Q: The target is a DUF3291 domain-containing protein from Actinomycetes, and the binder is an antibody Fv. Structures and outcomes alike are computed: they reflect predicted interface quality, with no experiment behind them. Residue numbers run straight along each chain.

Target sequence: MPGPVDPLDGPVVVSVTELLADHRRDLPGVVLKGLRMRMGWYAMPGAVGLWLWSLPAKGIGGSISVWASEDDLQRFVGLPHHVDIMKRYGTRSTVRSTKWCADKFEPNLVIERARIWITGRPT

Starting antibody, heavy and light chains: VH: EVQLVESGGGLVQPGGSLRLSCAASGFNINKYAIHWVRQAPGKGLEWVASINTLFGKTYYADSVKGRFTISADTSKNTAYLQMNSLRAEDTAVYYCARGPLLTSITSGELAYWGQGTLVTVSS VL: DIQMTQSPSSLSASVGDRVTITCRASQSIGDGLAWYQQKPGKAPKLLIYSFDSLQSGVPSRFSGSRSGTDFTLTISSLQPEDFATYYCQQVYSTPSTFGQGTKVEIK

Predicted structure:
Amino acid sequence: MPGPVDPLDGPVVVSVTELLADHRRDLPGVVLKGLRMRMGWYAMPGAVGLWLWSLPAKGIGGSISVWASEDDLQRFVGLPHHVDIMKRYGTRSTVRSTKWCADKFEPNLVIERARIWITGRPT
Amino acid sequence: EVQLVESGGGLVQPGGSLRLSCAASGFNINKYAIHWVRQAPGKGLEWVASINTLFGKTYYADSVKGRFTISADTSKNTAYLQMNSLRAEDTAVYYCARGPLLTSITSGELAYWGQGTLVTVSS
Amino acid sequence: DIQMTQSPSSLSASVGDRVTITCRASQSIGDGLAWYQQKPGKAPKLLIYSFDSLQSGVPSRFSGSRSGTDFTLTISSLQPEDFATYYCQQVYSTPSTFGQGTKVEIK
């Protein structure tokens, strides 16, 4: 879903976060908090794009977010709601993430690189 | 400006103990993972331990598990490495480094490093 | 544990040369690779993260690429300040592991 920043020819920072819950019963709560964060997306400074994803059978949830700058990403990561999710679930889960720079926002390439990263998780 | 300053290194006999400190400035350690990486004289880099200070979640290399303890005191903005049952092979320069915010400690790059503190374990 | 094998262990090069350093992972690490530069007596400096993303303030002559589990650091035109030891690090899984290093020396 698009953010308040129109896609431009300029560079973007992509962030992918995955949370593997220790117990699958925690996954609905993670999903609900992610959906609440999505409700504020359209006013998020520097936001370019957002996807929420899950693999419920495996107890995995996550996000793909795209930002106009690293500073915008860091502001988002520090938001109270994002911090609350990490505090509530961080000790009951395995969290991993990646980020990269791209010369411009290309949604199909973002999704493909994210999908490769998500599916490449070690067993 | 982001800074990490290690202290507490020195000469210690085998079987002894030492506590290293990593004083952080220019950021709050409660928002980042803190890592210890060591380098034996003339050798390469070896990851030692990490803490996600927001959750207090800790990780250790097998070579130090059970002997070393990483911790943090967010009120002093300082991380610690308690080293017990020291061996000659623990002789190294010990660096602390800052990883990315709220990510898996192993998915993060180490963009900020201290200058290191030398630990020598010798009879 | 994931082993990271760097090659070569050392090389000699002249200013202006294109230099290529390779790091092979013992298993898939996705994009979880970083490159560091270290000069004697100094802490490592991050050059590349996520195998191909240039850290802020790092000159554009440095680049990274991947083919399967083989990762490459390239210096397109070696400068005097680039003579150093280079390390790769997998940041994909615990324990995080470094390659053994590649020393780049003046010819």

The first trial takes that antibody as the baseline and makes one substitution, heavy T103->V, in CDR-H3. T103 only grazes the target's S97. Is the substitution predicted to weaken or strengthen the binder's grip?

A: Neither; the predicted grip is essentially unchanged, and the baseline stays as it was. V103 is modelled against the target's M86 instead of near S97. Valine is less polar than threonine and suits a methionine neighbor, but that contact brings no clear predicted gain.

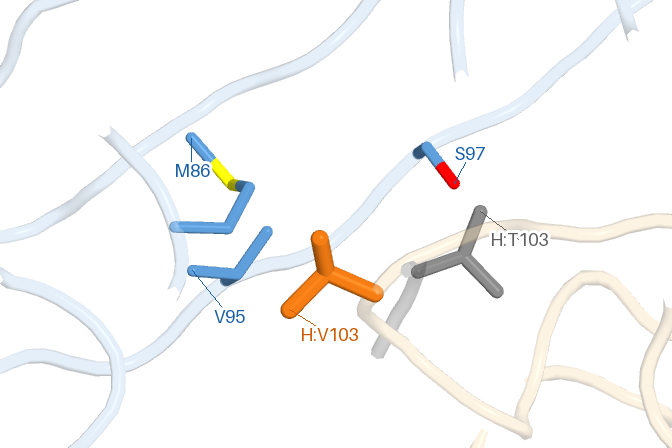
Heavy T103->V with the target's M86, V95 and S97, the old side chain in gray, the new one in orange and the target in blue. In every panel, a dashed line is a polar contact in that particular model; the discussion ignores those that don't recur across predictions.

Q: Now the light chain: Y49->L, at a framework position beside CDR-L2. Y49 lies against the target's K99 and W100. Would you expect this substitution to loosen the binder's hold?

A: Yes, the hold is predicted to loosen, so Y49 stays. The model gives no dependable placement for L49, so its new contacts can't be read. A likely reason is the loss of the aromatic ring, which leucine can't replace beside W100 and the lysine.

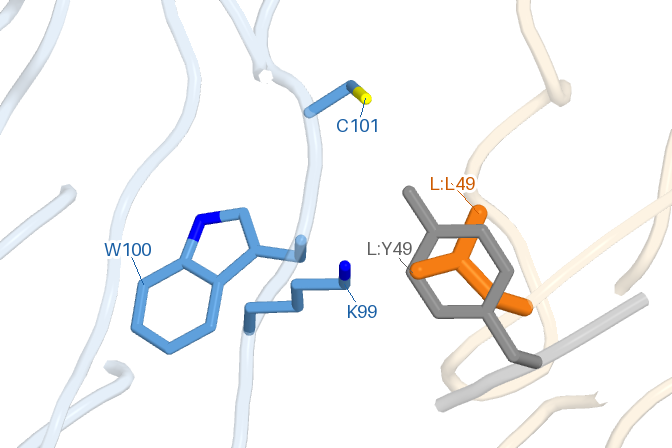
Light Y49->L with the target's K99, W100 and C101.

Q: The next trial pairs two substitutions, heavy L102->F in CDR-H3 and light S50->T in CDR-L2. L102 packs against the target's V77. S50's side chain hydrogen-bonds to the backbone of K99, and its own backbone hydrogen-bonds to R113. Is predicted binding better afterwards, or not?

A: Better, yes. Both substitutions are carried forward into a new baseline. F102 still packs on V77 and now also meets H82 and M86, while its backbone hydrogen-bonds to S97. T50 keeps the side-chain hydrogen bond to K99's backbone and adds packing on K99, though the bond to R113 is no longer seen in this model. The larger nonpolar ring of F102 probably covers more of the helical surface, but the two changes came together, so neither can claim the gain alone.

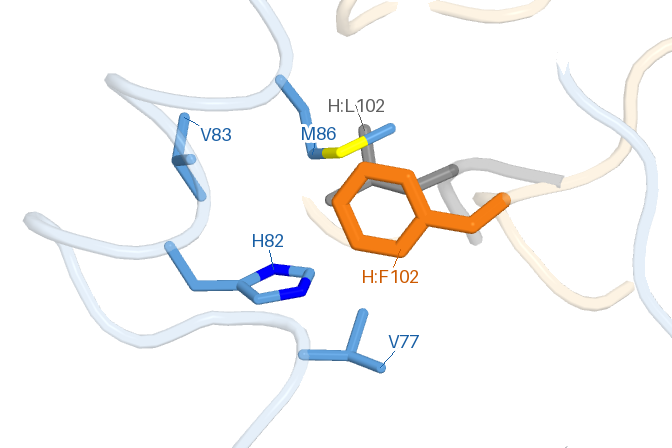
Heavy L102->F with the target's V77, H82, V83 and M86.

Q: On that new baseline, take heavy K31->P in CDR-H1 together with light Y49->E. K31 rests on the target's G78, and Y49 is still against K99 and W100. Do these substitutions weaken or strengthen the predicted grip?

A: They weaken it, by a large margin, and the baseline is kept. Neither new residue has a trustworthy modelled position. Glutamate could in principle pair with K99's positive charge, but it has no ring to offer W100, which may be part of the problem. The trial can't say how much of the drop belongs to P31.

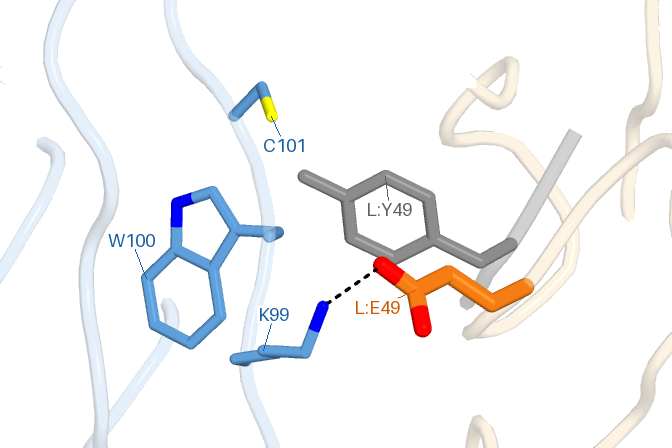
Light Y49->E with the target's K99, W100 and C101.

Q: Next is heavy L54->W, in CDR-H2. L54 packs on the target's V83 and K87. Would you expect the larger side chain to loosen the hold?

A: Yes, the predicted loss is large, and L54 stays. No reliable placement emerges for W54. Tryptophan is much bulkier than leucine, so it may simply be too large for the space beside V83 and K87.

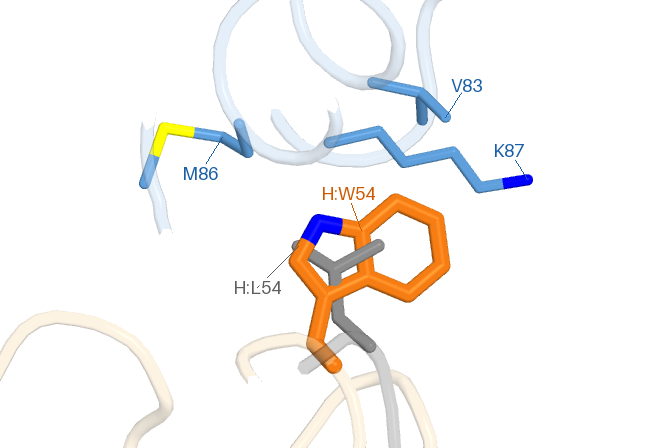
Heavy L54->W with the target's V83, M86 and K87.

Q: Then heavy F55->N, also in CDR-H2, combined with light Y49->W. F55 packs on the target's M86 and G90, and Y49 on K99 and W100. Is predicted binding better after the pair, or not?

A: Not; it's predicted to be worse, and the baseline stands. W49 still packs on K99 and W100 and adds C101. N55 makes only slight contact with G90 and T91, and heavy L54 loses its packing on K87. The likelier weak point is N55, since a small polar side chain is a poor substitute for phenylalanine against M86, but the pairing leaves W49 unjudged.

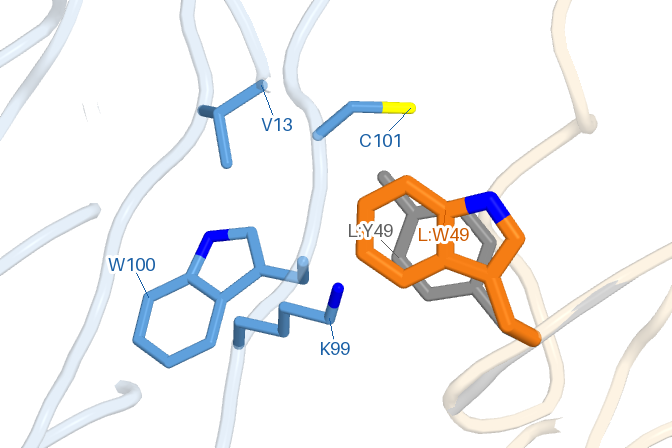
Light Y49->W with the target's V13, K99, W100 and C101.

Q: Two light-chain substitutions follow: S28->L in CDR-L1 and L54->F in CDR-L2. S28 has only marginal contact with the target's P122, and light L54 only marginal contact with C101. Do they weaken or strengthen the predicted grip?

A: They weaken it greatly, and neither is kept. The model settles on no dependable position for either L28 or F54. The original residues did so little at the interface that their contacts don't explain so large a drop, and the trial doesn't show which change matters more.

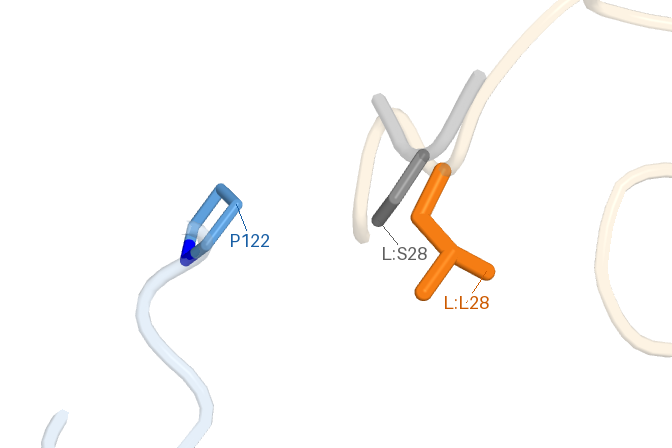
Light S28->L with the target's P122.

Q: Back on the heavy chain, F55->W is tried with S104->E in CDR-H3. F55 packs on the target's M86 and G90, while S104 lightly touches V95 and R96. Would you expect the hold to loosen?

A: Yes, and the predicted loosening is large, so the baseline is unchanged. Neither W55 nor E104 can be placed with any assurance. Both are larger than the residues they replace, so crowding is a reasonable suspicion, though the trial can't assign it to one site.

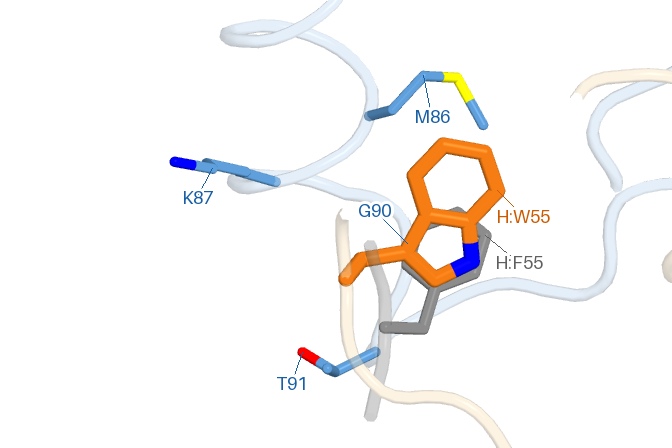
Heavy F55->W with the target's M86, K87, G90 and T91.

Q: What about light S53->D alone, in CDR-L2? S53 packs on the target's W100, and its side chain hydrogen-bonds to the backbone of C101. Is predicted binding better with aspartate, or not?

A: Not; it's predicted to be far worse, and S53 remains. There is no reliable model of D53's contacts. Aspartate brings a negative charge to a spot where a small neutral side chain sat against an aromatic ring, and that is probably unwelcome.

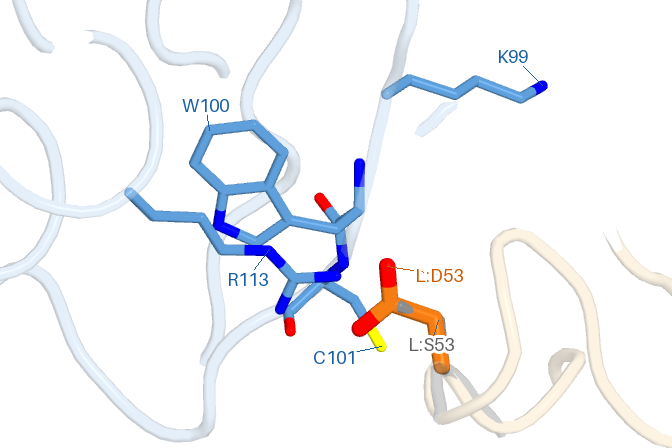
Light S53->D, laid onto the earlier design's pose, with the target's K99, W100, C101 and R113.

Q: Another heavy-chain pair: L54->Q and S104->T. L54 packs on the target's V83 and K87, and S104 sits lightly by V95 and R96. Do these weaken or strengthen the predicted grip?

A: They weaken it, again by a wide margin, and the baseline holds. The modelled positions of Q54 and T104 are too uncertain to interpret. Glutamine is polar where leucine gave V83 a nonpolar partner, which may contribute, but the effect of T104 isn't separated.

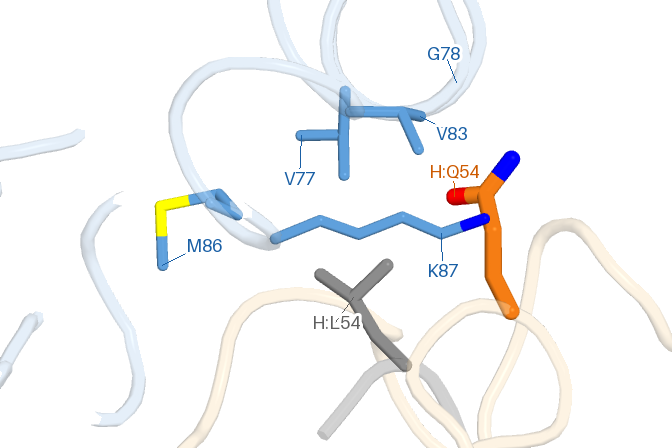
Heavy L54->Q with the target's V77, G78, V83, M86 and K87.

Q: Consider light D52->G, in CDR-L2. D52 forms a salt bridge with the target's R113. Would you expect its removal to loosen the hold?

A: Yes, a large loosening is predicted, and D52 is retained. G52 has no dependable modelled placement. Glycine has no side chain to carry a charge, so the likely cost is the lost partner for R113.

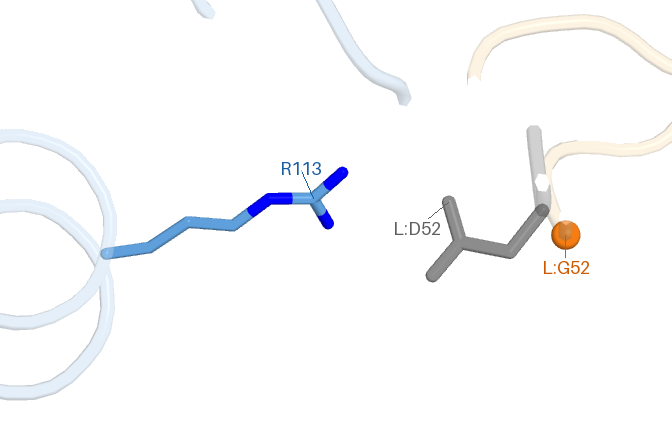
Light D52->G with the target's R113.

Q: Heavy S104 now changes by itself, to N. In the baseline it lightly touches the target's V95 and R96. Is predicted binding better after S104->N, or not?

A: Not better; it's predicted to be about the same, so the baseline keeps S104. N104 also touches V95 and R96 lightly, and reaches S97 in the same slight way. One modest, uncharged polar side chain has replaced another, which probably explains why little changes.

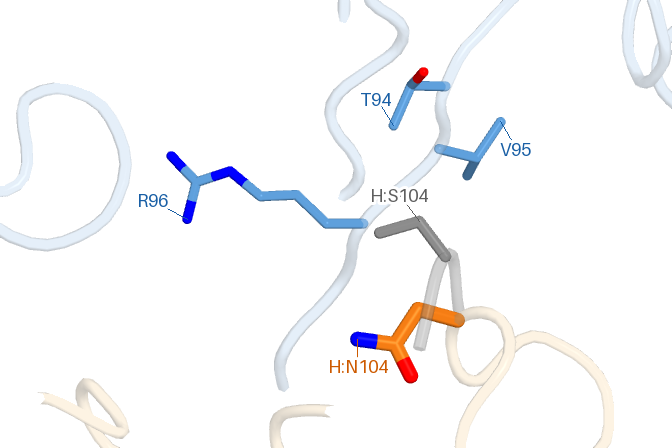
Heavy S104->N with the target's T94, V95 and R96.

Q: Light D52 comes up again, this time as D52->Y with light L54->M. D52 holds the salt bridge to the target's R113, and light L54 barely meets C101. Do the two substitutions weaken or strengthen the predicted grip?

A: They weaken it severely, and the baseline is kept. No trustworthy contacts can be read for Y52 or M54. Tyrosine, though large, lacks the negative charge that faced R113, so the lost salt bridge is again a plausible cause. M54's share is unknown.

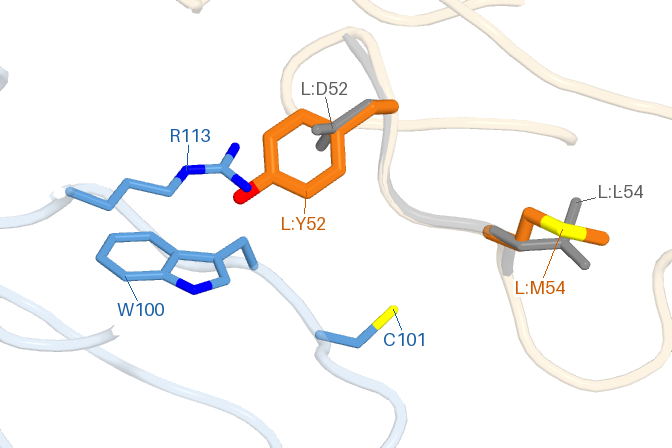
Light D52->Y and L54->M, laid onto the earlier design's pose, with the target's W100, C101 and R113.

Q: Heavy K31 is also revisited, now as K31->I with nothing else altered. The lysine rests on the target's G78. Would you expect isoleucine to loosen the hold?

A: No, it's predicted to tighten it. I31 joins F102 and T50 in a new baseline. It packs on the target's V83, and heavy F55 gains contact with V95. A nonpolar side chain probably suits V83 better than a charged lysine does.

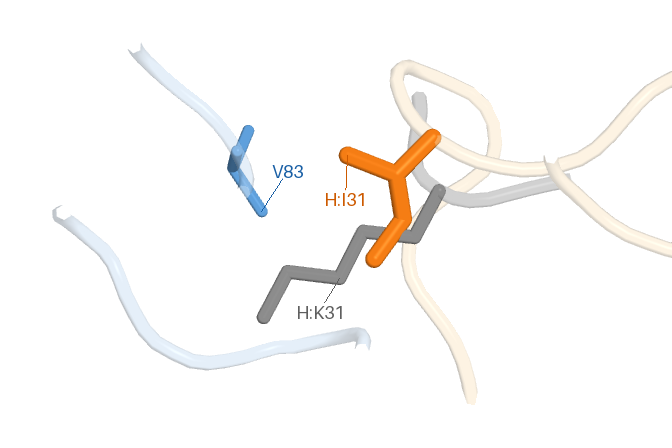
Heavy K31->I with the target's V83, the old binder laid onto the new pose.

Q: On this baseline, heavy F55->Y is combined with light S53->Q. F55 packs on the target's M86, G90 and V95. S53 packs on W100, and its side chain hydrogen-bonds to C101's backbone. Is predicted binding better, or not?

A: Not; it's predicted to be worse, and the baseline stays. Y55 and Q53 keep the contacts of the residues they replace. The losses are elsewhere: heavy I105 no longer packs on R96, and light T50 loses both its packing on K99 and its backbone hydrogen bond to R113. Those losses may account for the decline, but the pair doesn't show which substitution causes them.

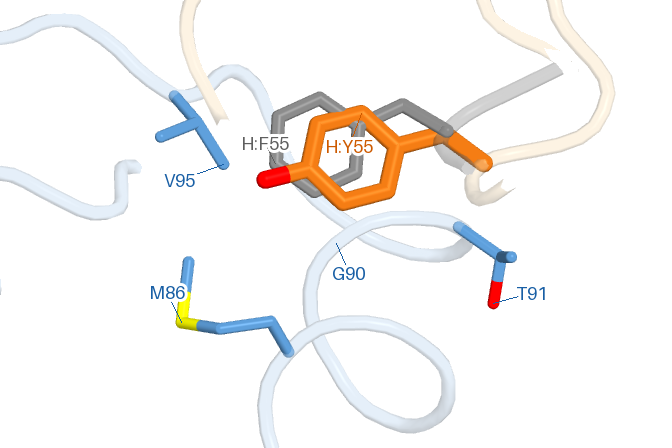
Heavy F55->Y with the target's M86, G90, T91 and V95.

Q: Which design stands as the overall best, and how does it compare with the start?

A: It is the baseline carrying heavy K31->I, heavy L102->F and light S50->T. It's predicted to bind far better than the starting antibody, though its modelled interface deserves only moderate confidence.

Final antibody, heavy and light chains: VH: EVQLVESGGGLVQPGGSLRLSCAASGFNINIYAIHWVRQAPGKGLEWVASINTLFGKTYYADSVKGRFTISADTSKNTAYLQMNSLRAEDTAVYYCARGPLFTSITSGELAYWGQGTLVTVSS VL: DIQMTQSPSSLSASVGDRVTITCRASQSIGDGLAWYQQKPGKAPKLLIYTFDSLQSGVPSRFSGSRSGTDFTLTISSLQPEDFATYYCQQVYSTPSTFGQGTKVEIK

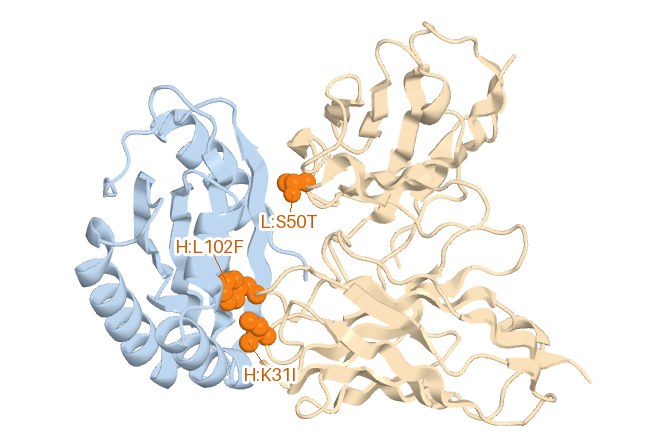
The whole final complex, with the target in pale blue, the binder in pale orange and the side chains that differ from the start as orange spheres.

Q: What, then, does this target want from a binder?

A: The predictions favor nonpolar side chains over the helical surface around the target's V77, V83 and M86. Heavy I31, L54, L101, F55 and F102 serve it. Isoleucine at 31 is supported on its own; phenylalanine at 102 is supported only alongside light T50. At heavy 54, leucine is favored: tryptophan alone does badly, and glutamine does badly in a pair. Every replacement tried at heavy 55 fares worse, but always with a partner, so keeping phenylalanine is sensible rather than proven.

Along the strand from S93 to C101, the predictions favor modest polar groups and a well-placed ring. Heavy S104 tolerates asparagine; threonine and glutamate there appear only in failing pairs. Light Y49 should stay aromatic, since leucine alone is worse, though tryptophan remains unsettled. Light T50 is a reasonable choice beside K99, and light S53 is best left small and neutral, with aspartate the clearest thing to avoid.

At R113, keep a negative charge: light D52 supplies it, and both substitutions that remove it are predicted to be far worse, glycine even on its own. Finally, slight contact doesn't make a position safe to change, as the light S28 and L54 pair shows.